Designing a minibinder against a Rubrobacteraceae superfamily II RNA helicase

A lone arginine stands out at this site on a superfamily II RNA helicase from Rubrobacteraceae, a positive charge on a mostly helical surface rich in nonpolar and acidic side chains.

The target sequence, possibly one domain of the protein: MEERASRTPEISLEDTFLMAVAGLPEEDVRAAVVAEALGHLQRGFDAHYAGGGATDDDVLVGDNSYALAVETIARLDEPRFVAVASRMIRDGAGLIAAGGAVSLQTWIPHLAGLLDIISGEGEARSEARIEEAAEELRKRSG

The starting minibinder: MFFFFFVIFEKYSEDDPEKQLKFVKSGKFLKALKKAQEKVKKSSKSFSSVSEREDALLKLFEEEIKKNE

Folding the sequences together gives this model.
């Protein structure tokens, strides 16, 4: 059976995270760095797993993008950020290898983990903020 | 399957956030990756699969890391 085009909107991880952070009571300079790393990570997945199969150059771009994501977030000198970024790469690759597709739902728990490190509000509250940010971005695109 | 990144992190960081951070901040990870990629591109080898290319890249990466021990 022919695979149909995905109907899940492509939502920027970087923008979703920044929107969620904007809802916090205090500004945190770390947020821009985390968001930049998320942009690199999403670029890596787009290169490796876009439809039509990855070329040799796409594979190299993807590997470099993953490396840049963890290098970027490591500048914050907080091991938990590096651990989350690394797990996102592993979990996404594993999901696709199992025949799945990555989507915002794939990333929500991880984005919540990153937000929780900044906010300290707990993962459940942070997850709610990520979901609200994604919905708000969908409305603004509409 | 693109296993390169998480194979490397599991092998050299032992799933320990502090070790992961040190490995990345040292600059050794990105530097070794770039050198290994350059060597793969210059080798003029033809790879029969993405998996074969990734295995070659991993081997060269490990050689680069050992140079900096």
């Amino acid at each position: 059976m022919e695979e149909r085009a995905s109907r899940t909107p492509e939502i920027s991880l970087e923008d979703t995270f920044l929107m969620a952070v904007a809802g916090l009571p205090e500004e945190d300079v770390r947020a821009a760095v985390v968001a930049e790393a998320l942009g690199h990570l999403q670029r890596g997945f787009d290169a490796h797993y876009a439809g039509g199969g990855a070329t040799d150059d796409d594979v190299l771009v993807g590997d470099n993008s993953y490396a840049l994501a963890v290098e970027t977030i490591a500048r914050l000198d907080e091991p938990r950020f590096v651990a989350v970024a690394s797990r996102m790469i592993r979990d996404g690759a594993g999901l696709i290898a199992a025949g799945g597709a990555v989507s915002l739902q794939t990333w929500i728990p991880h984005l919540a983990g990153l937000l929780d490190i900044i906010s300290g509000e707990g993962e459940a509250r942070s997850e709610a903020r990520i979901e609200e940010a994604a919905e708000e971005l969908r409305k603004r695109s509409g | 399957m693109f296993f390169f990144f998480f194979v490397i992190f599991e092998k050299y960081s032992e799933d320990d956030p502090e070790k992961q951070l040190k490995f990345v901040k040292s600059g050794k990870f990105l530097k070794a990756l770039k050198k290994a990629q350059e060597k793969v591109k210059k080798s003029s080898k033809s790879f029969s699969s993405v998996s074969e290319r990734e295995d070659a890249l991993l081997k060269l990466f490990e050689e680069e890391i050992k140079k900096n021990e």

All structures here are computed, and every verdict on binding is a prediction drawn from a modelled interface, with nothing measured. Each variant changes the parent, the best binder so far, and replaces it only if it fares better.

Binder E18, in helix 2, rests against target P79. What does E18→K do to target engagement?

Prediction: Probably nothing. K18 still touches P79, suggesting that charge matters little to this contact.

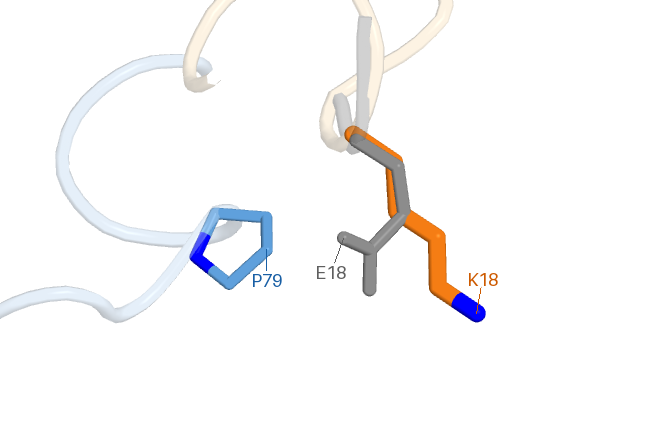
E18→K beside target P79, with the old side chain gray, the new one orange and the target blue. Here and below, any dashes link polar atoms that lie close in one sampled model; the text counts only contacts that most of the models share.

Binder F29, in helix 3, lies against target A67. Is F29→D affinity-enhancing, affinity-reducing or neutral?

Prediction: Affinity-reducing. D29 makes no lasting contact, and binder F2 loses target H48, Y49 and A54 as its neighbour F3 engages. A short, charged side chain probably suits the nonpolar alanine poorly.

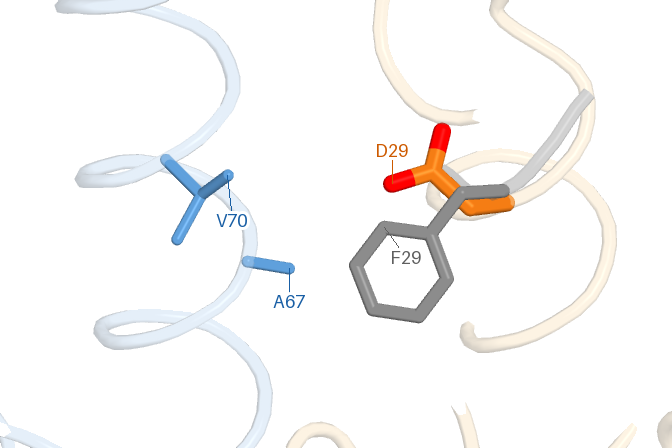
F29→D, with target A67 and V70.

Binder P17, in helix 2, meets target P79 and A83. What affinity change is expected from P17→I?

Prediction: A large decrease. No reliable bound arrangement emerges, so there are no contacts to interpret. Proline's compact ring or constrained backbone may be needed here.

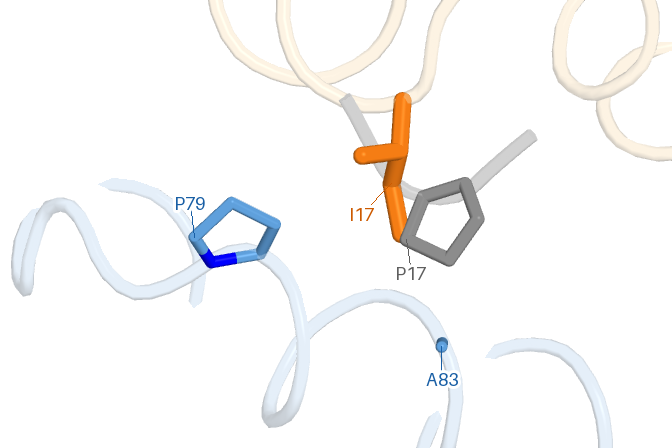
P17→I, with target P79 and A83.

Binder F9, in helix 1, covers target V70 and S86. Binder L30 grazes target A67 and E71, while loop residue F47 has no stable partner. Does F9→L/L30→M/F47→Y improve or spoil binding?

Prediction: It tends to spoil it. M30 settles against A67 and E71, but L9 only brushes S86, Y47 stays unengaged and binder F2 loses target V59. Losing the F9 ring is a plausible cause, though it is not tested alone.

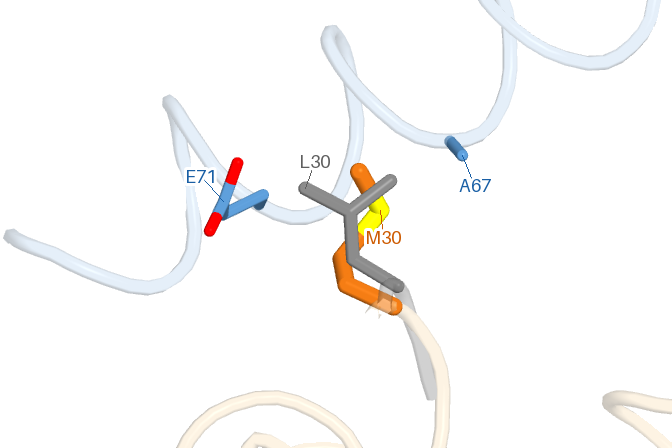
L30→M, with target A67 and E71.

Binder L30, in helix 3, still only skims target A67 and E71. How does L30→K affect engagement?

Prediction: Probably no change. K30 forms a salt bridge with E71, whose benefit may be offset by the cost of drawing both charges away from water.

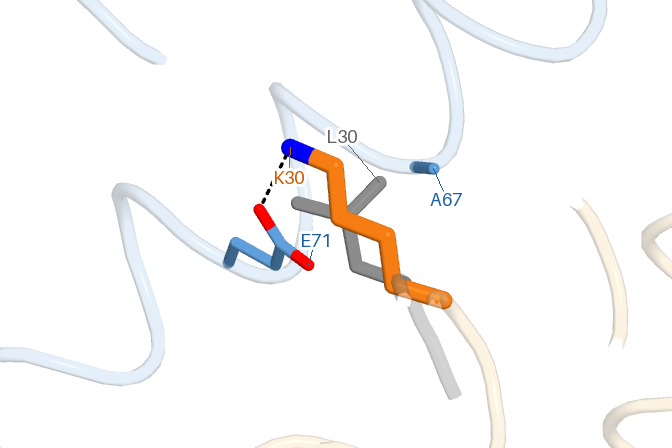
L30→K, with target A67 and E71.

Return to binder F29, against target A67. Does F29→K enhance affinity, reduce it or leave it alone?

Prediction: It reduces affinity. K29 finds no steady partner, and the binder's N-terminal contacts rearrange again. With both charges faring worse, the position appears to need a nonpolar group.

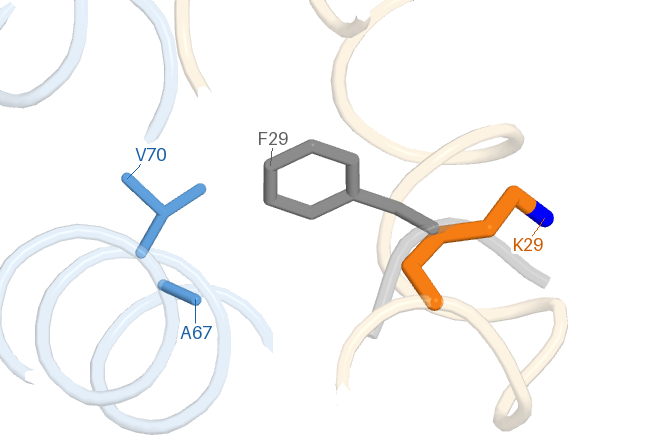
F29→K, with target A67 and V70.

Binder V50, in helix 4, just reaches target V59. What should happen to affinity with V50→P?

Prediction: An increase, making this the new parent. P50 also only grazes V59, so contacts do not explain the gain. Proline may steady the backbone near the start of the helix.

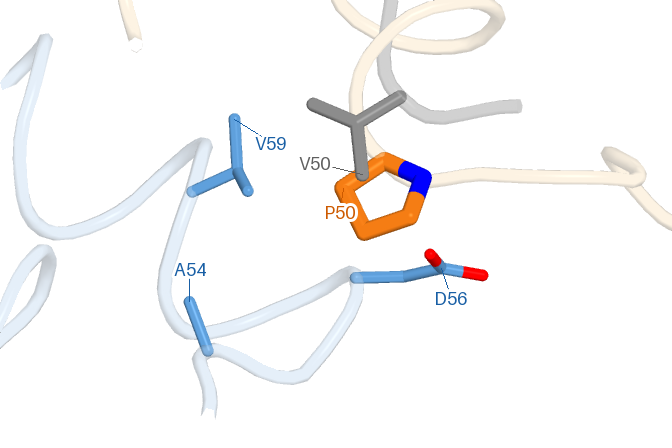
V50→P, with target A54, D56 and V59.

Binder F6, in helix 1, leans on the site's arginine, target R90. Does F6→N help or harm binding?

Prediction: It seems to do neither, and F6 stays. N6 still lies against R90, so that contact apparently does not require an aromatic ring.

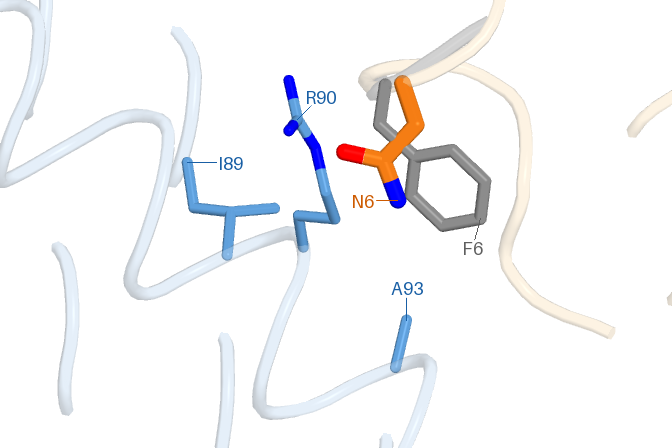
F6→N, with target I89, R90 and A93.

In the current parent, binder L30 contacts target E71. What follows for engagement from L30→M alone?

Prediction: Probably stronger engagement, and the change is kept. M30 reaches target A67 and L68, where its flexible, unbranched chain may fit better than leucine. This points to the other changes as the trouble in the earlier triple variant.

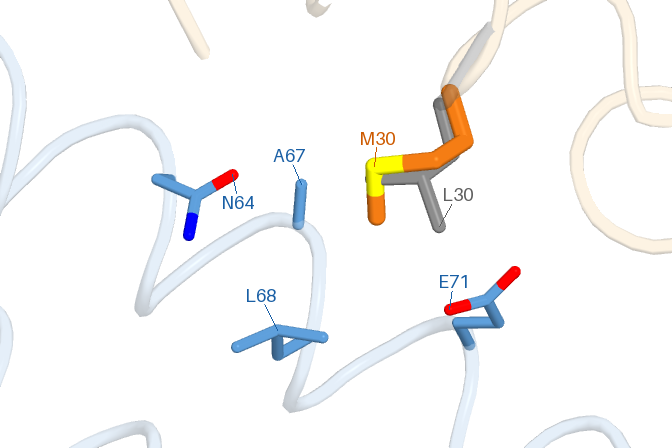
L30→M, with target N64, A67, L68 and E71.

Binder F6 now touches target R90 and A93. How would you classify the effect of F6→D on affinity?

Prediction: Affinity-reducing. D6 forms a salt bridge with R90 but gives up A93, while binder F2, F4 and F5 lose contact with target Y49, D63 and V70, respectively. Since neutral asparagine is tolerated in an earlier parent, the charge may be what unsettles this nonpolar region.

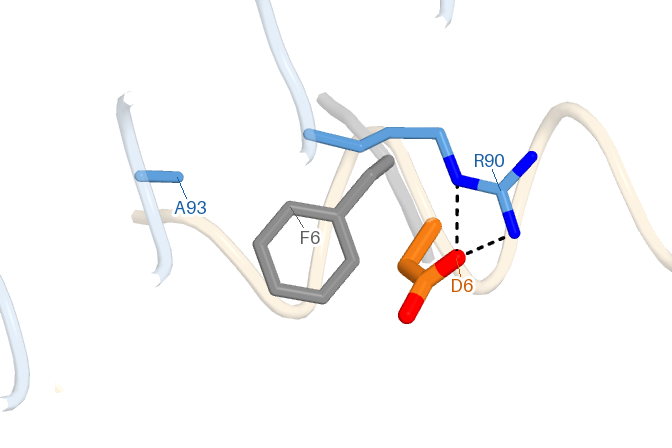
F6→D, with target R90 and A93.

Binder M1, in the N-terminal loop, sits against target A97. What is the expected affinity change for M1→H?

Prediction: A large decrease. H1 meets target H48 instead, and binder F2 loses target A54 and V59. In this parent, histidine may pull the loop out of position.

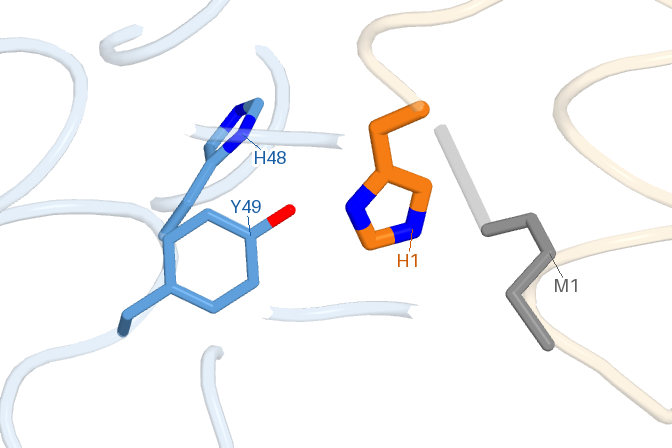
M1→H, with target H48 and Y49 and the old binder laid onto the new pose.

Binder F5, in helix 1, spans target Y66, A67, V70 and I89. Binder Q20, in helix 2, brushes target V82, A83 and S86. Does F5→I/Q20→I improve or spoil binding?

Prediction: It tends to improve it, and both changes carry forward. I5 retains Y66, while binder I20 and L21 close on V82. Better nonpolar cover of that valine may outweigh the lost ring, but neither change is tested separately.

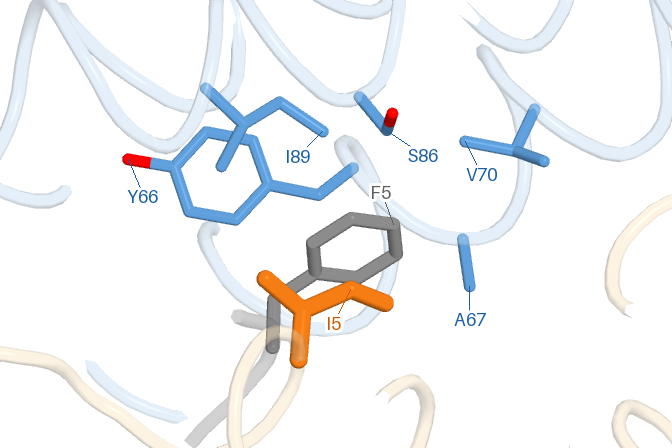
F5→I, with target Y66, A67, V70, S86 and I89.

Binder M1 touches target A97, and binder loop residue D15 forms a salt bridge with target R90. What does M1→H/D15→N do to engagement?

Prediction: It probably weakens it. H1 has no stable partner, N15 makes a hydrogen bond in place of the salt bridge, and binder F2 leaves target Y49, A54 and V59. Either change could be responsible.

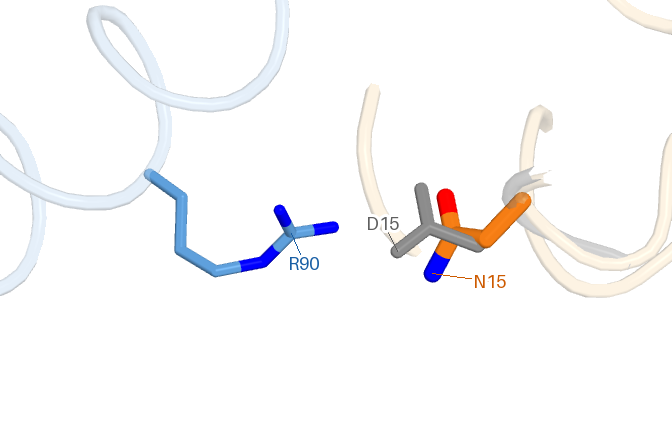
D15→N, with target R90.

Binder E18 touches target P79, binder L21 sits among target A74, D77, P79 and V82, and binder L57, in helix 4, meets target D63. Is E18→L/L21→F/L57→M enhancing, reducing or neutral for affinity?

Prediction: Affinity-reducing. F21 keeps the same partners, but L18 scarcely reaches P79 and M57 disengages. Although binder F6 and F9 gain contacts, the D15 salt bridge breaks and F2 loses target H48 and Y49. The cost cannot be assigned to one change.

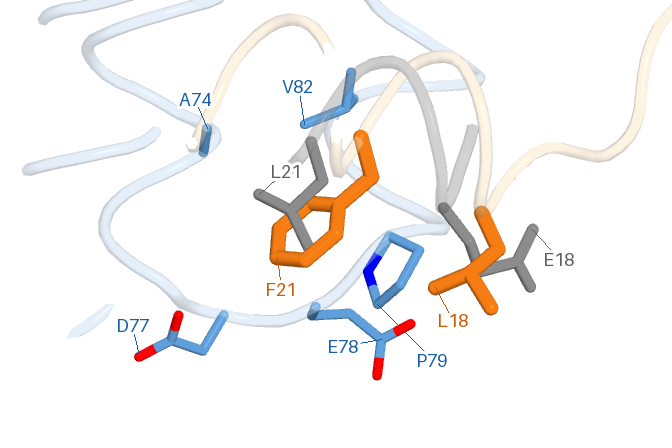
L21→F and E18→L, with target A74, D77, E78, P79 and V82.

Binder M1 and F29 touch target A97 and A67, respectively. Binder R53, in helix 4, lies along target D56, V59 and L60, making a salt bridge to D56 and a hydrogen bond to its backbone. What affinity change do you expect from M1→H/F29→L/R53→T?

Prediction: An increase, and all three changes are kept. L29 preserves the nonpolar contact with A67, while T53 hydrogen-bonds to D56 and touches V59. Binder F47 now reaches D56, perhaps because threonine leaves more room. H1 has no steady contact and, given its earlier results, may simply be tolerated here, but no single change can be credited.

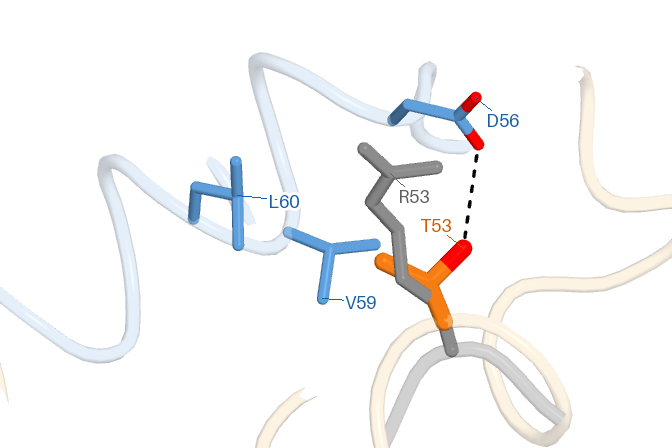
R53→T, with target D56, V59 and L60.

Binder loop residue F3 has no lasting contact, binder F6 covers target I89, R90 and A93, and binder V40, in helix 3, touches target L60. Does F3→N/F6→D/V40→F help or harm binding?

Prediction: It tends to harm it. N3 reaches A93, D6 forms a salt bridge with R90 and F40 adds target D56, yet binder F2 loses target H48, Y49 and A54. This echoes F6→D alone, although the other changes may contribute.

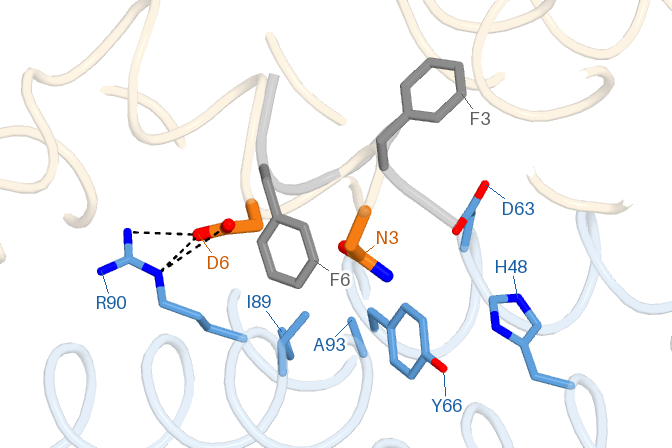
F6→D and F3→N, with target H48, D63, Y66, I89, R90 and A93.

The best design overall carries M1→H/F5→I/Q20→I/F29→L/L30→M/V50→P/R53→T. It is predicted to bind far better than the start, with a confidently modelled interface.

Its sequence: HFFFIFVIFEKYSEDDPEKILKFVKSGKLMKALKKAQEKVKKSSKSFSSPSETEDALLKLFEEEIKKNE

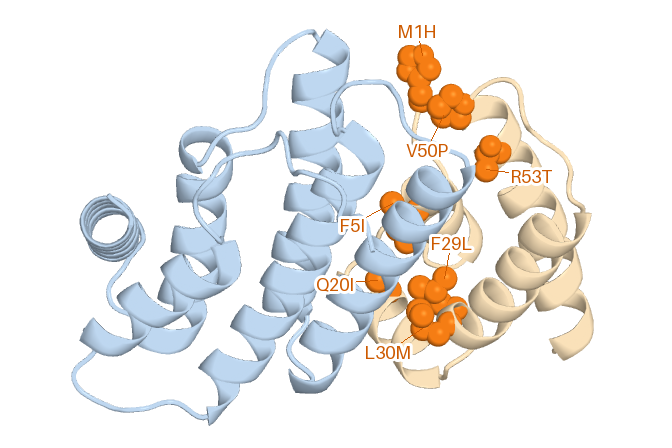
The final complex, with the target pale blue, the binder pale orange and side chains that differ from the start as orange spheres.

The predictions favor a broad nonpolar face on the binder. F2 lies against target H48, Y49, A54 and V59, and it loses part of that patch in every weaker variant that yields a reliable structure. Binder I5, F6 and F9 cover the surface around target Y66, V70 and I89, while binder P17, I20 and L21 gather around target P79, V82 and A83. Near target A67 and L68, the models prefer a nonpolar side chain at binder position 29 and methionine at 30. They also favor proline at binder position 50, and the best design has polar links from binder D15 to target R90, binder K25 to target D77 and binder T53 to target D56.

The predictions argue against a charge at binder position 29, aspartate at 6 and isoleucine in place of P17, and they make histidine at 1 a risk that depends on the accompanying changes. New salt bridges from binder positions 6 and 30 bring no predicted gain, so well-fitted nonpolar packing is the better guide on this surface.